The target is a DUF2190 family protein from Gammaproteobacteria. Its binding site is a stretch of loops and neighboring strands, where hydrophobic side chains lie among charged ones and exposed backbone. The binder is an antibody Fv. All structures here are computed, and the effect of each mutation is inferred from a model's assessment of the interface rather than measured.

Target sequence: MRIADGNKIDLTAPIGGFIKDVPAKYGSLIVVPNYSAKEGQVVSCTYRGLFDGPIKAGDSPTFTGEDAYFHDGEFTKTLPVGDGAVTVPVGVFIDNGVLLMGFSVSG

Starting Fv: VH: QVQLQESGPGLVAPSQSLSITCTVSGFSLTSSKINWVRQPPGKGLEWLGMISYFGLTYYNSALKSRLSISKDNSKSQVFLKMNSLHTDDTARYYCARENPRDTNYWGQGTTVTVSS VL: DIVLTQSPASLSASVGETVTITCRASGNIDNDIAWYQQKQGKSPQLLVYYLGFLADGVPSRFSGSGSGTQYSLKINSLQPDDFGSYYCQHLDLPRTFGGGTKLEIK

In silico complex, binder last:
Amino acid sequence: MRIADGNKIDLTAPIGGFIKDVPAKYGSLIVVPNYSAKEGQVVSCTYRGLFDGPIKAGDSPTFTGEDAYFHDGEFTKTLPVGDGAVTVPVGVFIDNGVLLMGFSVSG
Amino acid sequence: QVQLQESGPGLVAPSQSLSITCTVSGFSLTSSKINWVRQPPGKGLEWLGMISYFGLTYYNSALKSRLSISKDNSKSQVFLKMNSLHTDDTARYYCARENPRDTNYWGQGTTVTVSS
Amino acid sequence: DIVLTQSPASLSASVGETVTITCRASGNIDNDIAWYQQKQGKSPQLLVYYLGFLADGVPSRFSGSGSGTQYSLKINSLQPDDFGSYYCQHLDLPRTFGGGTKLEIK
């Protein structure tokens, strides 16, 4: 049985809540909340699509389809390093945004 | 230390153009949005526009045809340009940082007077 | 564009009182609202955003509430430092400010 249409999922906001349009790691998934919600509230989140979001200082993506990673709440073209770093791309830098592909980003 | 500072011309004649530079320190323009806001003397706040992380721009609907916002991430500078000035454009002009998880920080503002 | 109507335009109160400032939107804004304080001669400072999130360093005696088209900022136990002007702002695009409320010492 299909539970929901693609691209969106209802999630319970974690400790610290969700802020509208701010990408966050939720388990193994990067999600973009569609509205702000305090901890415990259910909120629609988008996990695929083209997004505007914060980029790690010093990065200069050219938006030509290069791999995008997510580290410490920011997007980066630089492979994250260190223990617990997520080394699987979340999508690509393209068309002046990050195209989130809905990948599982275990780490 | 997060800081924003506006620099503008002070006095400008009507029909000319206004250029204001917002110079920032203590944060990256790739990780924050910058809003422009003005306040005429003795009056309320008016939102002018915003530039996003990737350089996308959004404008006040009534002023859109006269406004241009741009930035230079490497110089930590955001630019406001307004064409075809009127005396009603006399105001204090602010730039303000918007960060997803943090307080908006405001510059001190710069006063622009449009007068013959 | 959303028009925000703030009331009252001005308000006098004593230290220790509780005050409420209201902001009415011309259409549903889905709690996409912020509140700012501006002391005379100073830049505005964010107090509350997305209805119930307090900005860093803002004491819990400030609170936002509302839904749909009706929103309020409540200030419990007024302190001398709370006197100044207050603005609501619609946070979706294009953004708009309310007309402001001046809070003066009685």

Antibody residues are marked HC (heavy chain) or LC (light chain) and numbered sequentially along each chain; unmarked residues belong to the target. Initially, CDR-H1 and CDR-H2 cover the segment from Asp52 to Ala57, while the light chain meets Ile19, Lys20, Ser36 and Lys38. Each variant is compared with its parent, the best design so far.

We begin with LC Asp32Gly, in CDR-L1, where the aspartate forms a salt bridge with Lys20. The predicted binding verdict is strongly unfavorable. The model finds no reliable pose, probably because glycine leaves the lysine without one of its charge partners.

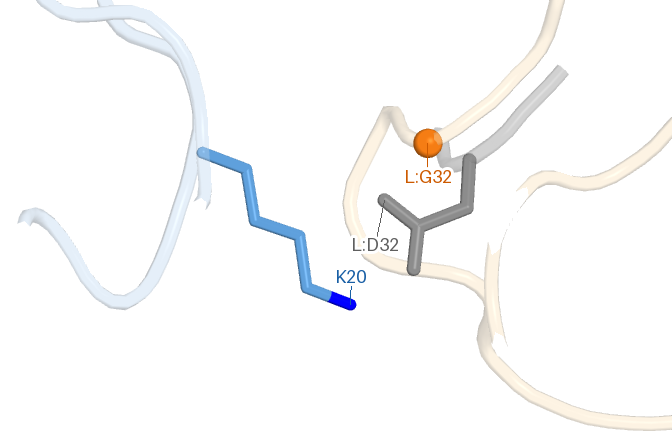
LC Asp32Gly is shown near Lys20, with the old side chain gray, the new one orange and target residues blue. The close-ups each come from a single predicted structure, whose polar contacts are dashed; some don't hold up in repeat predictions, and the text doesn't count them.

LC Tyr50Arg and LC Phe53Ile together replace two CDR-L2 rings. The tyrosine rests on Ile19, Lys20 and Ser36, the phenylalanine on Ile19 and Lys38. All told, this variant is predicted to bind far more weakly. No convincing complex forms. Lost aromatic packing and a positive charge near lysines are both plausible causes.

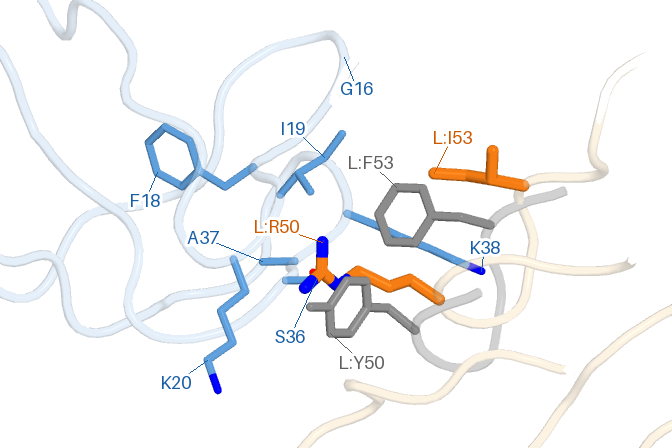
LC Tyr50Arg and LC Phe53Ile are shown with Ile19, Lys20, Ser36 and Lys38.

HC Phe54Met alters the CDR-H2 residue nestled among Asp52, Ile55, Phe63, Asn96, Gly97 and Val98. By the model's reckoning, this variant is a stronger binder, and it becomes the parent. Methionine packs against Asp52, Ile55, Phe63 and Asn96, and its backbone hydrogen-bonds to Asp52; nearby, HC Leu56 now touches Asp52. A flexible hydrophobic chain may let the loop settle better than a rigid ring does.

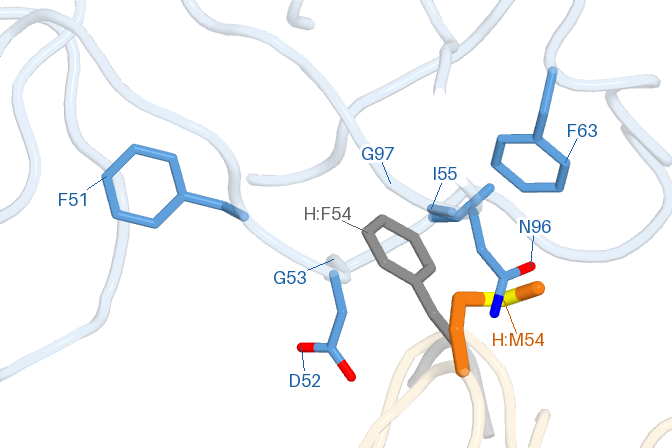
HC Phe54Met is shown among Asp52, Ile55, Phe63 and Asn96.

LC Asp30His changes a CDR-L1 residue with no consistent target contact. The result is predicted parity in affinity, so the parent stays. Histidine reaches Tyr35 while LC Phe53 slips off Ile19, changes that may cancel or simply matter little.

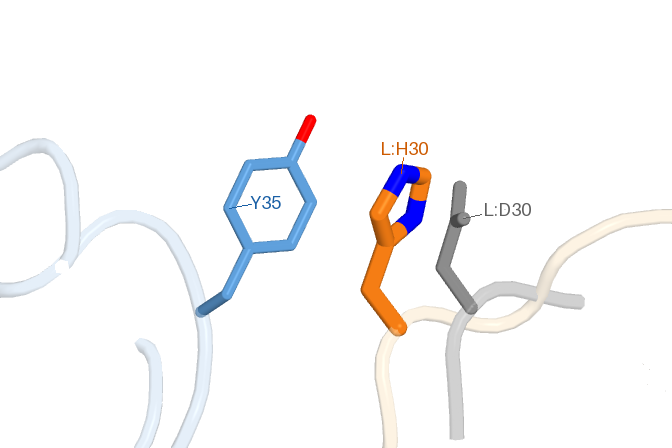
LC Asp30His is shown beside Tyr35.

LC Gly52Asn adds a side chain in CDR-L2, where the glycine backbone hydrogen-bonds to Lys38. The mutation is predicted to be neutral for binding and is not adopted. The same bond persists, as is reasonable for an interaction that needs no side chain.

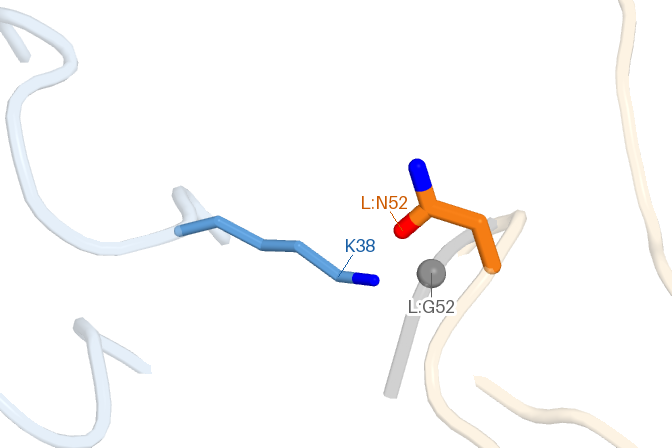
LC Gly52Asn is shown beside Lys38.

LC Phe53Tyr adds a hydroxyl to the ring lying against Ile19 and Lys38. Here the computed binding verdict is unfavorable. Tyrosine keeps Lys38 but leaves Ile19, and the LC Gly52 bond to Lys38 disappears. Accommodating the hydroxyl may displace the loop.

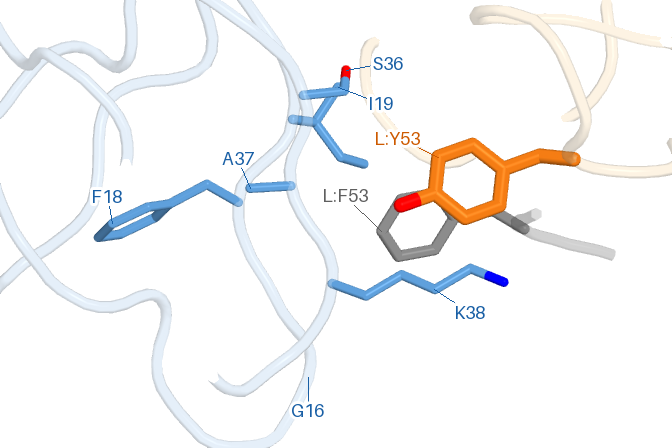
LC Phe53Tyr is shown with Ile19, Ala37 and Lys38.

HC Tyr53Lys replaces the CDR-H2 ring that covers Asp52, Gly53 and Pro54. Overall, the variant is expected to bind much more weakly, and no dependable pose emerges. Although lysine could in principle pair with Asp52, the flat glycine-proline surface probably needs a broad ring against it.

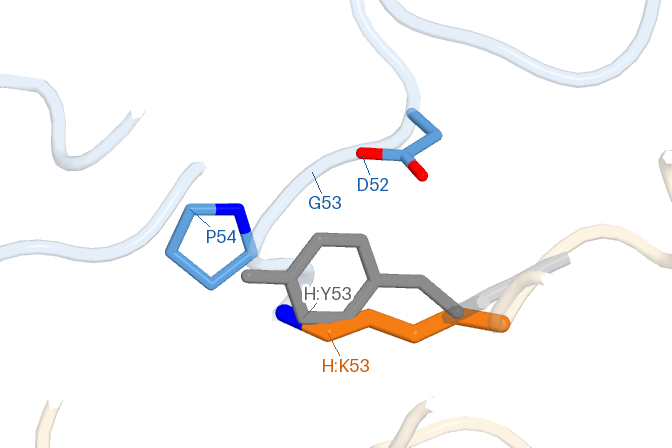
HC Tyr53Lys is shown with Asp52, Gly53 and Pro54.

LC Tyr49Arg changes a framework residue that only grazes Ile19. The model rates this variant as good a binder as the parent, which is retained. Arginine is equally distant, suggesting that the position contributes little.

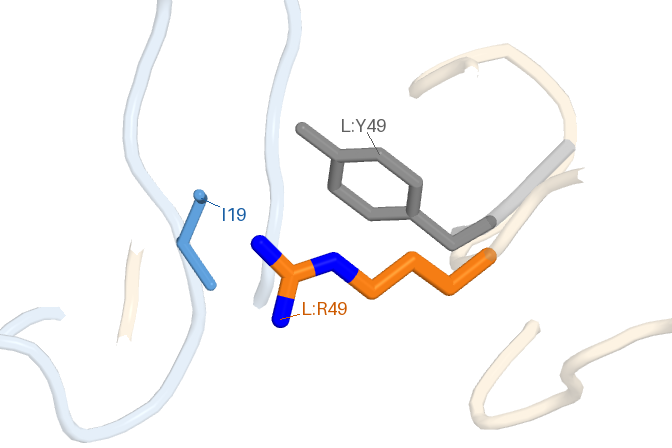
LC Tyr49Arg is shown near Ile19.

HC Ser52Thr is paired with HC Arg101Tyr. The CDR-H2 serine hydrogen-bonds to Asp52, while the CDR-H3 arginine has no stable contact in this parent. The pair brings a predicted loss of affinity. Threonine keeps the bond and tyrosine gains packing on Ile19, so the contacts do not explain the decline.

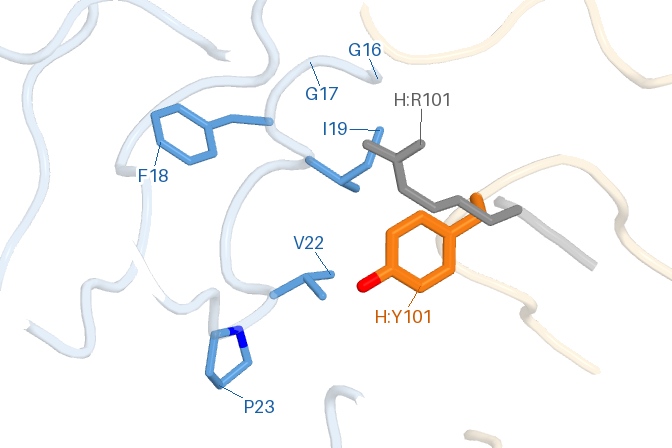
HC Arg101Tyr is shown with Gly16, Gly17, Ile19 and Val22.

HC Leu56Arg puts a charge in CDR-H2, where leucine leans on Asp52. The mutation is predicted to favor binding and is carried forward. Arginine forms a salt bridge with Asp95 and hydrogen-bonds to the backbone of Asp95 and Asn96. This acidic, polar patch likely suits a hydrogen-bond donor better than a hydrocarbon.

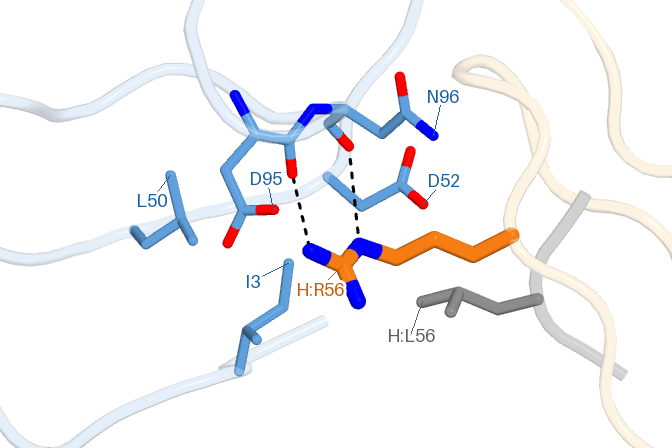
HC Leu56Arg is shown with Asp52, Asp95 and Asn96.

Next, HC Asn99Ala is combined with LC Gly52Asn. The CDR-H3 asparagine has no lasting target contact, and the glycine bonds to Lys38 through its backbone. For this pair the predicted verdict is favorable, and both mutations enter the parent. LC Asn52 keeps the bond and also packs against Lys38, while HC Ala99 makes no steady contact. Since LC Gly52Asn was neutral alone, an indirect effect of the alanine is possible.

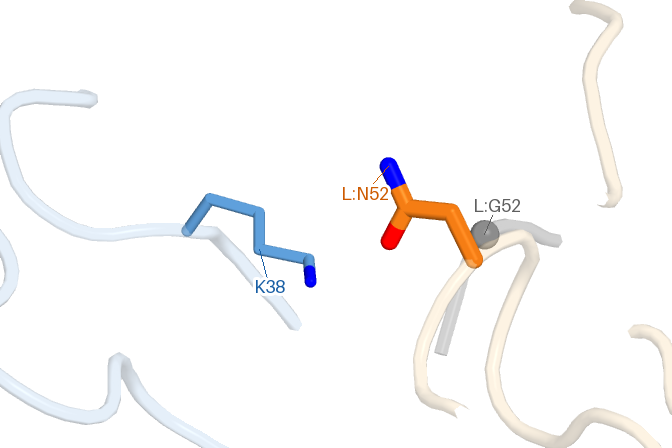
LC Gly52Asn is shown with Lys38.

HC Arg56Tyr exchanges the partner of Asp95 and Asn96 for a ring. On balance, the variant is predicted to bind more weakly. Tyrosine packs against Asp52 and Asn96 and bonds to the Asn96 backbone, but the salt bridge is gone. HC Met54 gains a backbone bond to Asn96 while leaving Gly53 and Val98. Both the lost charge and the disturbed neighbor may contribute.

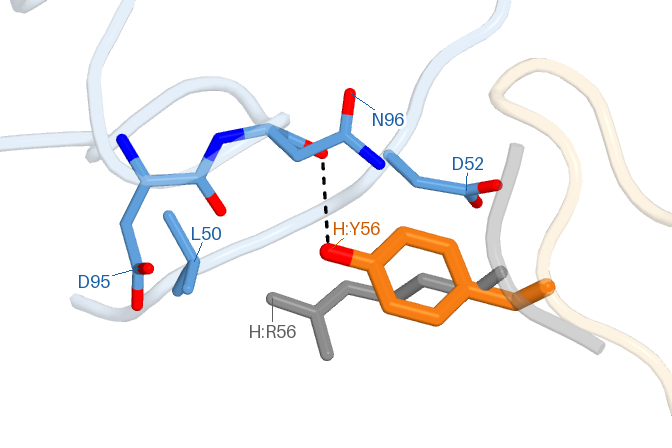
HC Arg56Tyr is shown with Asp52, Asp95 and Asn96.

HC Thr30Met and HC Tyr53His are made together. The CDR-H1 threonine packs on Ile55 and bonds to its backbone through both main chain and side chain; the tyrosine covers Asp52 to Pro54. The model judges this variant a far weaker binder. Methionine extends to Asp59 and Pro61 but loses the side-chain bond. Histidine bonds to Asp52 and still touches Gly53 and Pro54, while LC Tyr50 leaves Lys20. The missing hydroxyl or the smaller ring could be responsible.

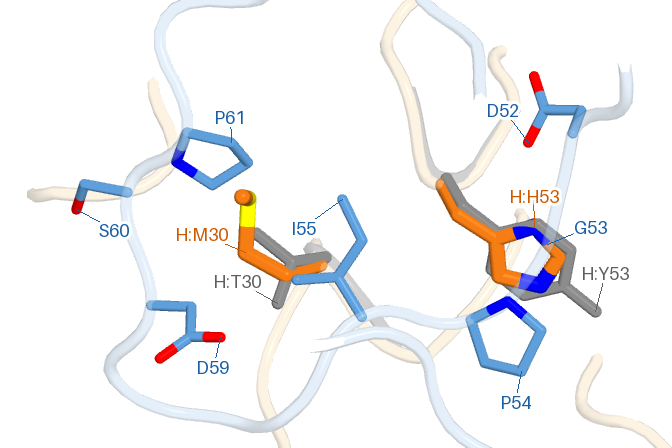
HC Thr30Met and HC Tyr53His are shown with Asp52, Gly53, Pro54, Ile55, Asp59 and Pro61.

HC Arg56Asn with HC Arg101Tyr removes two arginines. The first engages Asp95 and Asn96; the second, in this parent, bonds to the backbone of Gly16 and Gly17 and touches Ile19. Predicted affinity is about level, and the parent stands. HC Asn56 bonds to Asp52 and the Asn96 backbone. HC Tyr101 bonds to the backbone of Gly17 and Ile19 and packs against Ile19 and Val22. These contacts may compensate for the lost salt bridge.

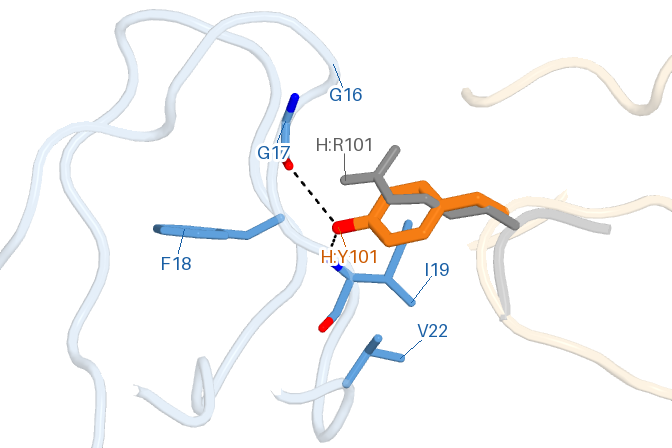
HC Arg101Tyr is shown beside Gly16, Gly17, Ile19 and Val22.

HC Ser52Glu and LC Asp32Glu lengthen the residues that pair with Asp52 and Lys20, respectively. The combination is computed to be unfavorable for binding. LC Glu32 preserves its salt bridge, but HC Glu52 places a negative charge beside Asp52. HC Met54 shifts its backbone bond from Asp52 to Asn96 and leaves Gly53 and Gly97. Repulsion is a likely cause, although neither mutation is tested alone.

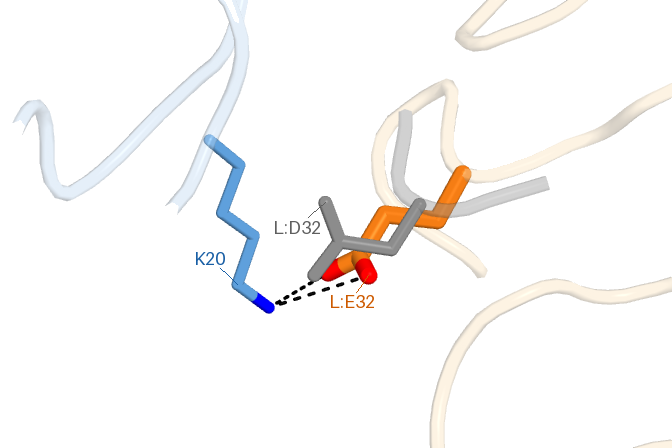
LC Asp32Glu is shown with Lys20.

LC Asn52Gly removes the side chain resting on Lys38. The predicted binding verdict is neutral, and the parent keeps asparagine. The backbone bond survives, so the extra packing seems dispensable. This points to HC Asn99Ala as the main source of the earlier joint gain, perhaps by reshaping CDR-H3.

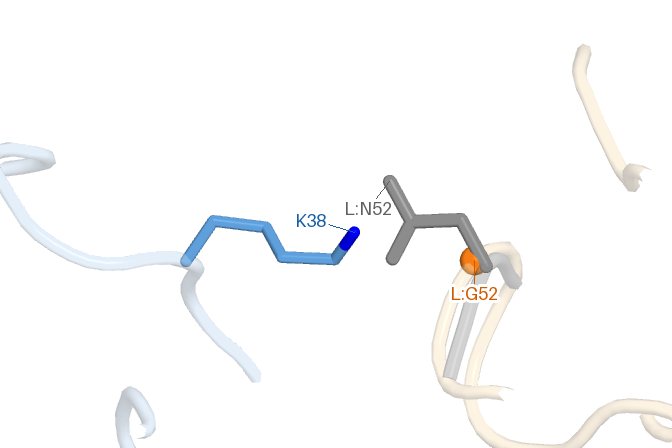
LC Asn52Gly is shown next to Lys38.

HC Tyr53Asp and HC Arg56Lys replace the ring over Asp52 to Pro54 and the arginine at Asp95 and Asn96. Taken together, they are predicted to weaken binding greatly, leaving no credible pose. Aspartate sacrifices the ring and may repel Asp52, while lysine keeps the charge but offers less hydrogen bonding. Their separate effects are unknown.

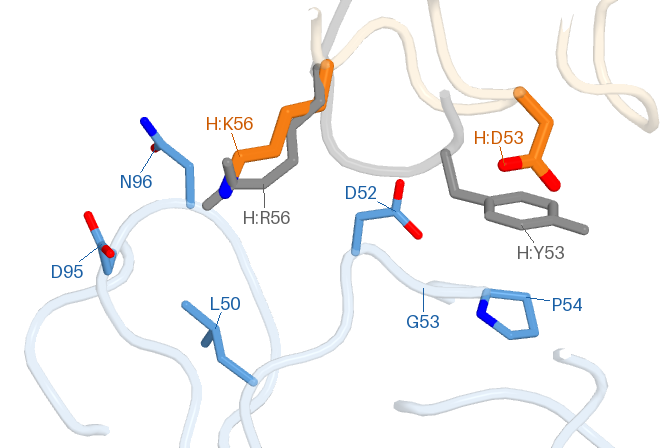
HC Tyr53Asp and HC Arg56Lys are shown with Asp52, Gly53, Pro54, Asp95 and Asn96.

The best design carries HC Phe54Met, HC Leu56Arg, HC Asn99Ala and LC Gly52Asn. Its interface is modelled with confidence, and its predicted binding is far better than that of the starting Fv.

Final Fv: VH: QVQLQESGPGLVAPSQSLSITCTVSGFSLTSSKINWVRQPPGKGLEWLGMISYMGRTYYNSALKSRLSISKDNSKSQVFLKMNSLHTDDTARYYCAREAPRDTNYWGQGTTVTVSS VL: DIVLTQSPASLSASVGETVTITCRASGNIDNDIAWYQQKQGKSPQLLVYYLNFLADGVPSRFSGSGSGTQYSLKINSLQPDDFGSYYCQHLDLPRTFGGGTKLEIK

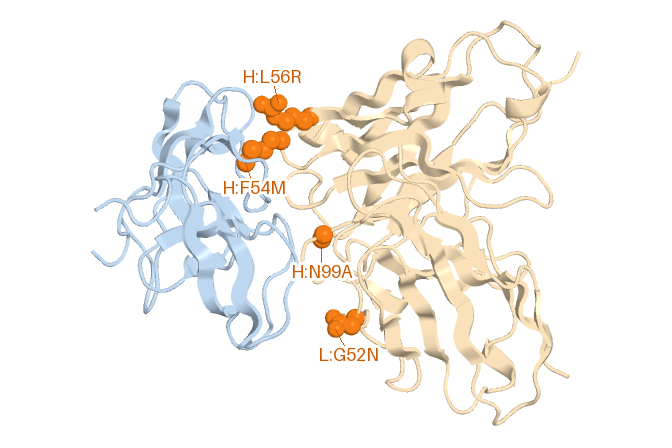
The final complex is shown with the target pale blue, the binder pale orange and side chains that differ from the start as orange spheres.

For this target, the predictions favor an interface carried by CDR-H2 on one side and the light chain on the other. In the heavy chain, they favor a small hydroxyl at HC 52 for Asp52, tyrosine at HC 53 over Gly53 and Pro54, and flexible, hydrophobic methionine at HC 54 against Ile55 and Phe63. Arginine at HC 56 suits Asp95 and Asn96, though asparagine is tolerated alongside HC Tyr101. Alanine appears preferable at HC 99, and threonine is worth keeping at HC 30 for the Ile55 backbone.

In the light chain, the predictions favor an acid at LC 32, joining LC Asp92 at Lys20, and rings at LC 50 and LC 53 around Ile19. LC 30, LC 49 and LC 52 tolerate the changes tried. The predictions argue against removing the LC 32 charge, adding a hydroxyl to LC Phe53, replacing HC Tyr53, or placing an acid beside Asp52.